# A minibinder against a PIN domain protein

The target was a PIN domain-containing protein from the Rhizobium/Agrobacterium group, and the sequence used may be just one domain of it.

Target sequence: MRVLLDTHMIIAIVQRKLTDRFPDVQRVLLDAATEGFVSVASLWEIAIKTRLGKLQPGLTLDVIPAYLQGTGLKILPIDIAHVITAADPEPETRDPFDRLLLAQCKVEGLQLATVDRLLADHPLALRL

Starting minibinder, 81 residues: SNLSPAGRAKLERLREDLKDLIELDRMPDKELKTKPGGEKLAEFEKIIERFEAGKNTAEDKRILAVMKEVAARVRARIDAN

Computed backbone of the complex, before any changes:
Amino acid sequence: MRVLLDTHMIIAIVQRKLTDRFPDVQRVLLDAATEGFVSVASLWEIAIKTRLGKLQPGLTLDVIPAYLQGTGLKILPIDIAHVITAADPEPETRDPFDRLLLAQCKVEGLQLATVDRLLADHPLALRL
Amino acid sequence: SNLSPAGRAKLERLREDLKDLIELDRMPDKELKTKPGGEKLAEFEKIIERFEAGKNTAEDKRILAVMKEVAARVRARIDAN
């Protein structure tokens, strides 16, 4: 199973709150057959919110990518195909970060781990 | 760039140590705030100090910087009430 974590899941990992907030996601990631991914788009969203003072991730931005890799996650870059490809089927969300994550899932053959009500019924969303 | 076999072995050891330190950081406070938890952190603090005293590549320094910040976070948790 190849899973892309939404930005909320990534924040929870950095804050050491994944097991408490999202135990089903933690269980999926502990499965040896699971490949977990973090998008550069989520890292960018985290950086924006941190610089605006809207998020306190608990580690400096410079440290976060290596920390996430140390948990076993792979970092997924943003390619031209990701930004050009429409999120398909059309999602209910208008959030540009969420729409980019869905496009990456389509292009790369991933499932999106999310608890967002606007995303949970999407065909590319992982059923939790 | 190109690393010697010894340089690659050192980098691999640092990456393993970082992974193990992150596992310690992800440990619940109840388990972390025990004598074994404190002893594990002290071992990582000595590993960091030893490697910083030696010759390091740019990549070694990046990993060591991550280890230092994570270890400081673990230390703050152990020292908190």

Every structure and effect described here was predicted, and none rests on a binding measurement.

The site on the target combined helical residues, including Val14, Val63, Ala66, Tyr67, Gly70 and Thr71, with the loop residues Arg16, Gly58, Leu59 and Thr60. The binder met it with two helices. From helix 1, Ile22 lay against target Tyr67 and Gly70, Asp25 formed a salt bridge with target Arg16 and a hydrogen bond with Tyr67, and Arg26 reached target Thr71. Helix 3 supplied Val66, Glu69, Val70, Arg73 and Arg77.

Each design added one mutation to the parent, meaning the best design up to that point, and was compared with it.

## The contact faces of helices 1 and 3

The first design, R26E, reversed a charge on the binder's helix 1, where Arg26 had rested against target Thr71. The prediction flagged it as probably making no difference to affinity, and the parent stayed.

Glu26 found no lasting partner. Binder Ile22 picked up the contact with Thr71, while a few contacts elsewhere dropped away. Since an opposite charge did about as well, the arginine had probably been contributing little.

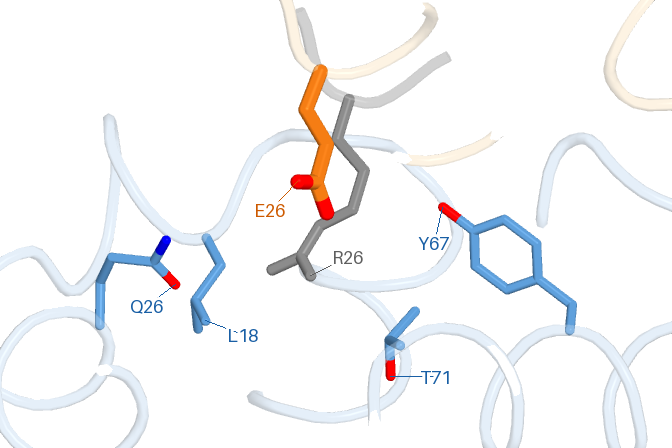
R26E, with the old side chain in gray, the new one in orange, and target Leu18, Gln26, Tyr67 and Thr71 in blue. Each close-up shows one of several predicted models, with close polar atoms joined by dashes; the text counts only contacts that most of the models share.

E69K reversed a charge on helix 3. Binder Glu69 had hydrogen-bonded to target Thr60, including its backbone, and had lain against Leu59, Thr60 and Val63. The predicted effect on affinity was severely detrimental, and the mutation was dropped.

The binder adopted a different pose, with Lys69 in a salt bridge to target Asp62. A carboxylate can accept hydrogen bonds from both a backbone amide and a threonine hydroxyl, whereas lysine can only donate them. Losing that fit to Thr60 probably outweighed the new ion pair.

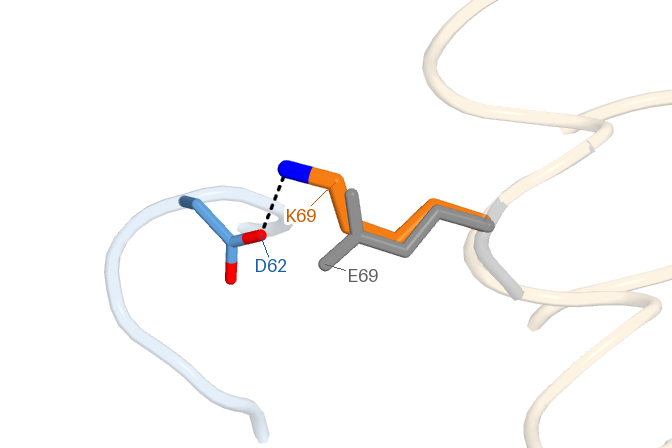
E69K near target Asp62, with the old binder overlaid on the new pose.

V66S put a small polar side chain at binder position 66, where valine had sat against target Val63 and Ala66. Versus the parent, this design was predicted to bind worse, so valine stayed.

Ser66 only grazed target Val63, Ala66 and Tyr67. Binder Leu18 gained a contact with target Ala66, but binder Asp25 and Arg73 each lost a hydrogen bond. A hydroxyl gives up water when it enters an interface, and this largely nonpolar patch probably offered little in exchange.

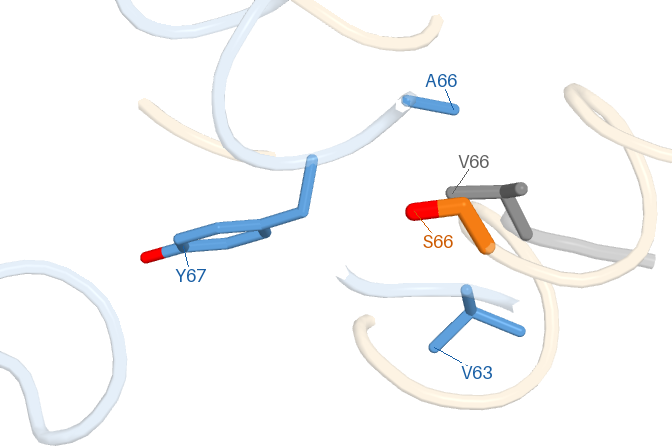
V66S beside target Val63, Ala66 and Tyr67.

R26W returned to the binder arginine that leaned on target Thr71, this time substituting a large aromatic ring. The mutation was computed to be favorable for binding, and this design became the parent.

Trp26 nestled against target Ile13, Arg16 and Leu18 and made a hydrogen bond to Tyr67. Its indole offered a broad face for aliphatic carbons and an NH for a polar partner. The gain likely came from engaging a patch that neither arginine nor glutamate had used. Nearby, binder Val66 now also touched target Tyr67.

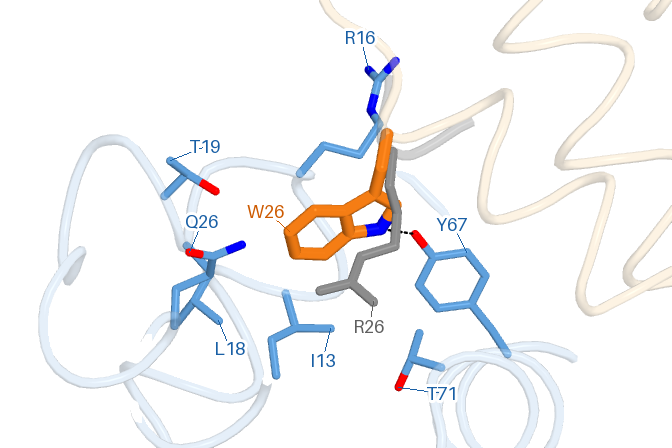
R26W among target Ile13, Arg16, Leu18, Thr19, Gln26, Tyr67 and Thr71.

## Helix 2

K35R exchanged one positive side chain for another at binder Lys35, which had no persistent contact with the target. It was flagged as likely to leave affinity unchanged, and it was not carried forward.

Arg35 also stayed clear of the target. With the charge preserved and no partner in reach, there was presumably little to alter.

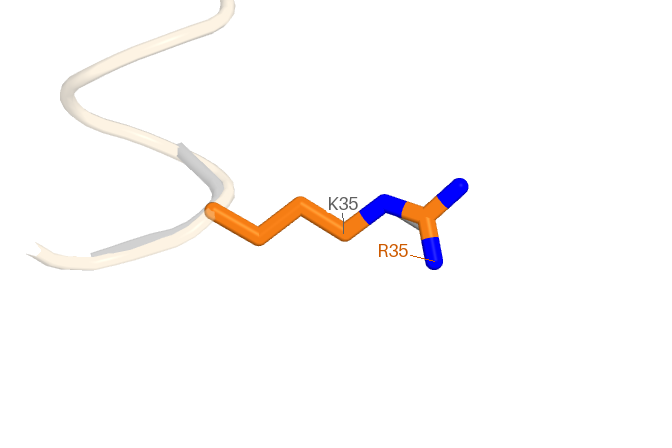
K35R, with no target residue near enough to be drawn.

F44H put a smaller, more polar ring in place of binder Phe44, another residue without a stable target contact. No appreciable effect on affinity was expected from the model, and the parent was kept.

His44 did not engage the target either. Such a swap could matter to the binder's own stability, but this comparison did not settle that.

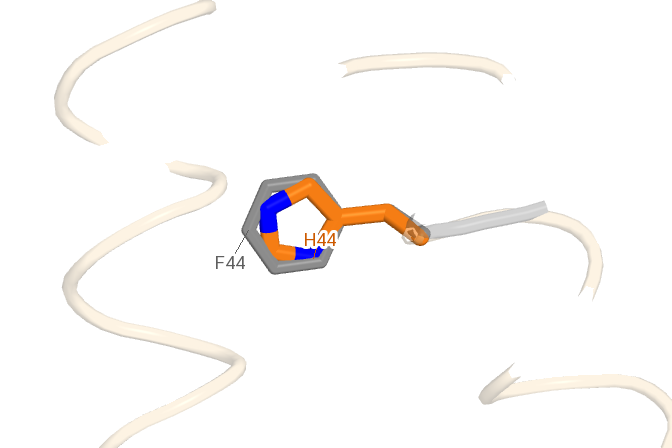
F44H, with no target residue lying close enough to show.

## Along helix 3

V66F enlarged binder Val66, which in the parent touched target Val63, Ala66 and Tyr67. Compared with that parent, the design was predicted to bind far worse, and it was set aside.

The model could not place the binder with confidence, so there were no reliable new contacts to read. A plausible explanation was that the phenyl ring needed more room than the gap between the two helices allowed.

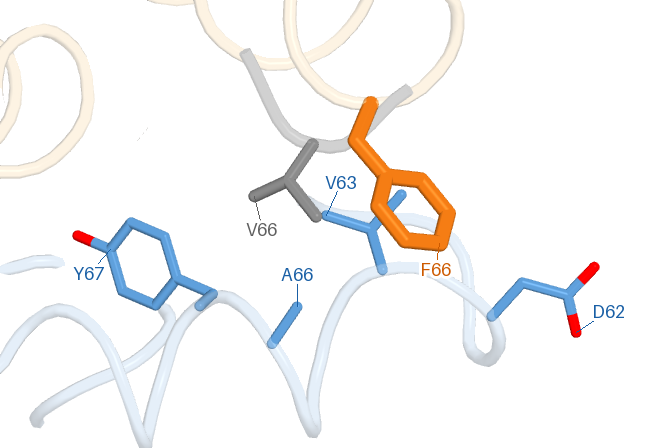
V66F with target Asp62, Val63, Ala66 and Tyr67.

E69A trimmed binder Glu69 to a methyl group, removing the side chain that hydrogen-bonded to target Thr60 and lay against Val63. This was predicted to be unfavorable for binding, and glutamate was retained.

Ala69 merely brushed target Leu59 and Val63, and the hydrogen bonds to Thr60 were gone. Binder Trp26 also lost its contact with target Arg16. The cost was smaller than lysine's had been against the earlier parent, suggesting that omitting the carboxylate was less disruptive than reversing its charge.

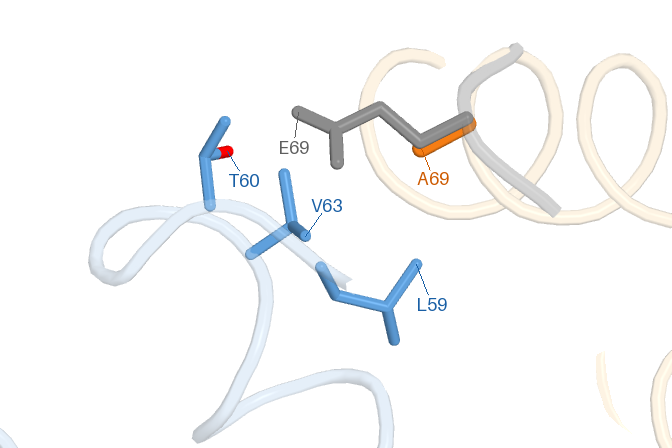
E69A next to target Leu59, Thr60 and Val63.

R73K kept the positive charge at binder position 73 but changed the group carrying it. Arg73 had hydrogen-bonded to the backbone of target Val14 and to Tyr67, and had lain along Leu59 and Arg16, despite the latter's like charge. The prediction flagged a large possible loss of affinity, and the parent stood.

Lys73 touched target Leu59 and hydrogen-bonded to the backbone of Gly58, but reached neither Val14 nor Tyr67. Binder Asp25 lost its bond to Tyr67 as well. Charge alone was apparently not enough. Arginine's flat guanidinium can donate hydrogen bonds over a wider span than lysine's single amino group, which probably let it bridge the site.

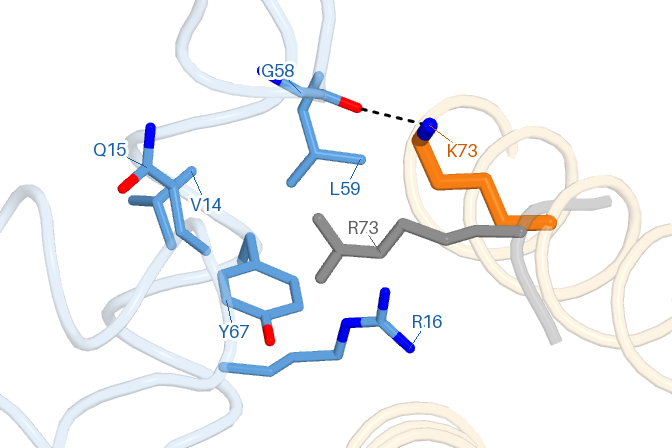
R73K amid target Val14, Gln15, Arg16, Gly58, Leu59 and Tyr67.

R73Y placed a neutral aromatic residue at the same position, where the binder's arginine had linked target Val14, Arg16, Leu59 and Tyr67. Its computed effect on affinity was strongly detrimental, so arginine remained.

Tyr73 rested on target Arg16 and made none of the old hydrogen bonds. Binder Trp26 also left Ile13, Arg16 and Leu18 for target Thr71. Any relief from separating two positive charges seemed small beside these losses. As with lysine, the likely problem was the missing guanidinium.

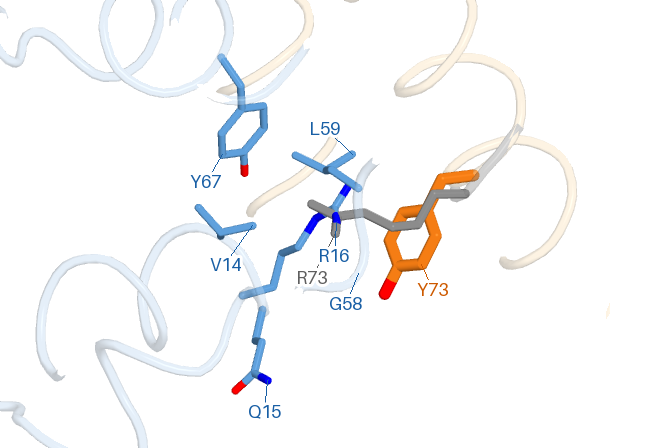
R73Y shown with target Val14, Gln15, Arg16, Gly58, Leu59 and Tyr67.

E69Y brought tyrosine to binder position 69, replacing the glutamate that held target Thr60 and touched Val63. Versus the parent, the design was expected to bind much more weakly, and it was discarded.

No trustworthy arrangement of the complex emerged. A bulky phenol was probably a poor substitute for a carboxylate against this loop. Lysine, alanine and tyrosine differed widely, yet all fell short, which pointed to the glutamate's hydrogen bonds as the feature that mattered.

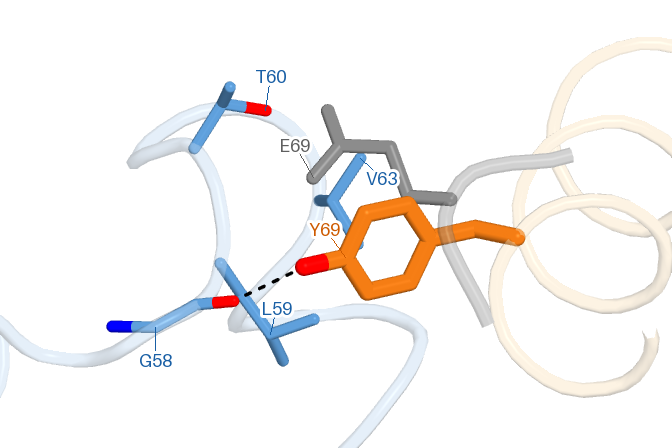
E69Y alongside target Gly58, Leu59, Thr60 and Val63.

V66I added a single carbon to binder Val66, in its spot against target Val63, Ala66 and Tyr67. The mutation was modelled as highly unfavorable for binding, and it went no further.

Of those three partners, Ile66 kept only Val63, and binder Val70 lost its contact with target Tyr67. A larger side chain that touched less suggested that it was propping the helices apart, in keeping with the phenylalanine result.

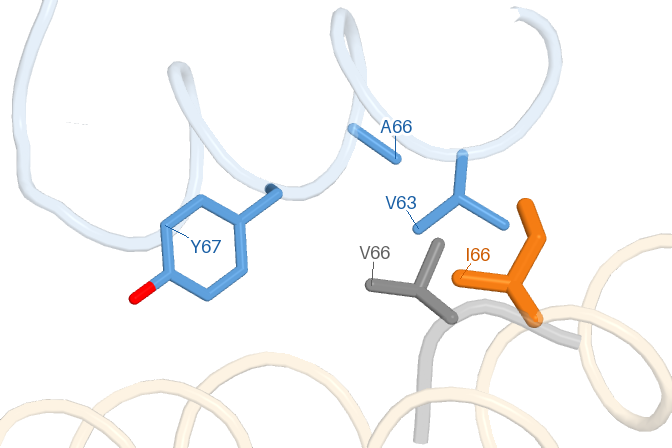
V66I facing target Val63, Ala66 and Tyr67.

R77Y removed the charge of binder Arg77, which had sat near the similarly charged target Arg16. The prediction flagged a possible loss of affinity, and the parent was unchanged.

Tyr77 hardly reached Arg16. Binder Asp25 gained a backbone hydrogen bond with that residue, but Trp26 lost target Arg16 and Leu18 and picked up Thr71. The tryptophan's shift may have been the cost, although the contacts did not explain why a change at position 77 would cause it.

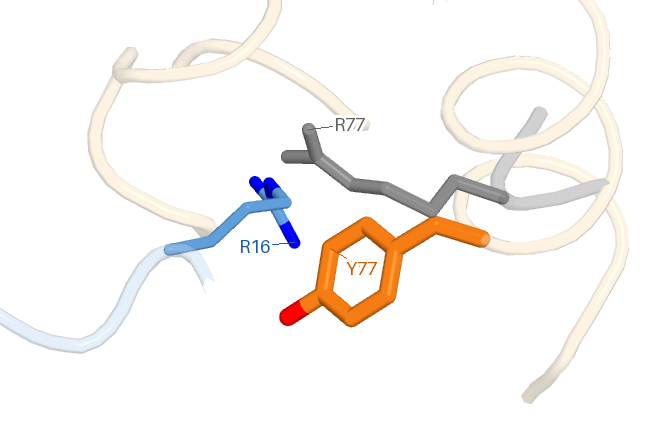
R77Y near target Arg16.

V66A took two carbons away from binder Val66, the residue seated on target Val63, Ala66 and Tyr67. The predicted effect on affinity was beneficial, and this design became the new parent.

The binder's Ala66 kept a contact with target Val63, and binder Leu18 now met the target's Ala66. The smaller side chain may have let the surfaces settle together more comfortably. Serine, tested on the starting design, had been small too and had drawn the same Leu18 contact, so its polarity probably made the difference. Together, the four substitutions suggested a tight, nonpolar space.

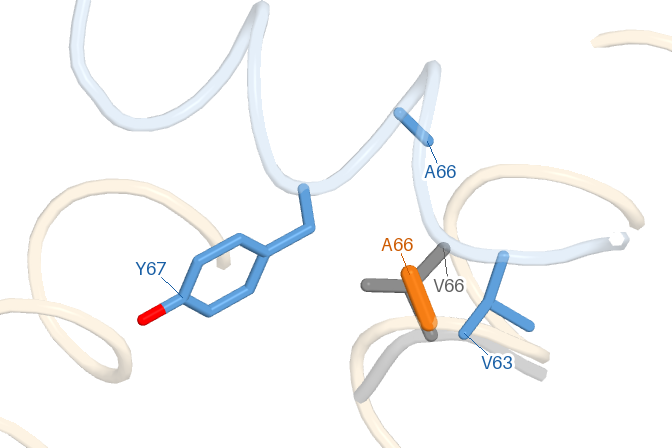
V66A opposite target Val63, Ala66 and Tyr67.

## Along helix 1

L18Q put a polar amide in place of binder Leu18, which had just come into contact with target Ala66. Relative to the parent, the design was predicted to bind about equally well, and leucine was kept.

Gln18 hydrogen-bonded to the backbone of target Ala66 and lay against Gly70. Meanwhile, binder Asp25 and Arg73 both lost their hydrogen bonds to target Tyr67. The gains and losses may have roughly cancelled.

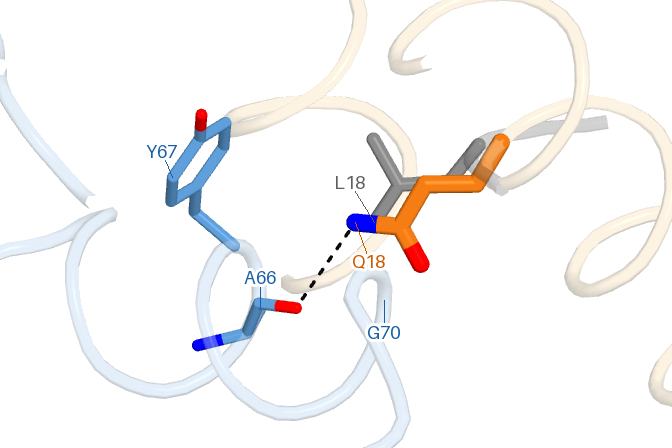
L18Q by target Ala66, Tyr67 and Gly70.

L14I swapped binder Leu14, which made no sustained contact with the target, for its isomer. The mutation was computed to be neutral for binding, and it was not adopted.

Ile14 likewise stayed out of the interface, where a change in branching presumably had little bearing on the target.

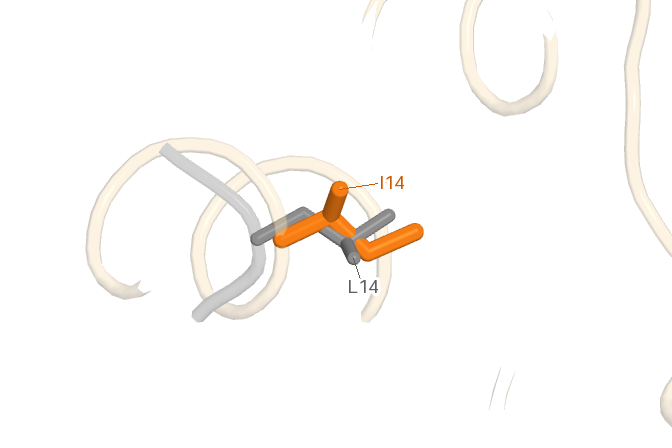
L14I, with no target residue within drawing range.

## What the target wants from a binder

The best design overall carried R26W and V66A. It had a confidently modelled interface and was predicted to bind far better than the starting minibinder.

Final sequence: SNLSPAGRAKLERLREDLKDLIELDWMPDKELKTKPGGEKLAEFEKIIERFEAGKNTAEDKRILAAMKEVAARVRARIDAN

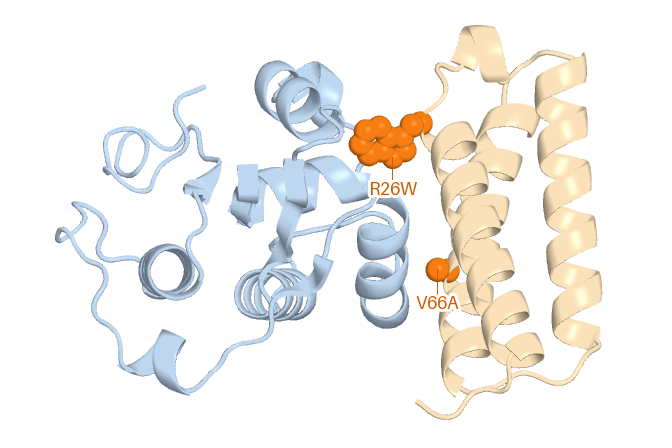
The whole final complex, with the target in pale blue, the binder in pale orange, and the side chains that differ from the start as orange spheres.

The predictions favored tryptophan at binder position 26, covering target Ile13, Arg16 and Leu18 and hydrogen-bonding to Tyr67. At binder position 66, opposite target Val63, they favored the small, nonpolar alanine. They also favored keeping binder Glu69 for its hydrogen bonds to target Thr60, and binder Arg73 for its reach to the backbones of target Val14 and Gly58.

Binder Ile22 and Val70 covered target Tyr67, and binder Asp25 paired with target Arg16, though none of the three was mutated to test its worth. Binder position 18 accepted leucine or glutamine, and the single substitutions at 14, 35 and 44 made little predicted difference.

The changes to avoid, by these predictions, were a hydroxyl or anything larger than valine at binder position 66, and giving up Glu69 or Arg73, even for lysine in the latter case. Nor did the models favor replacing binder Arg73 or Arg77 with tyrosine, although both arginines sat close to the positive charge of target Arg16.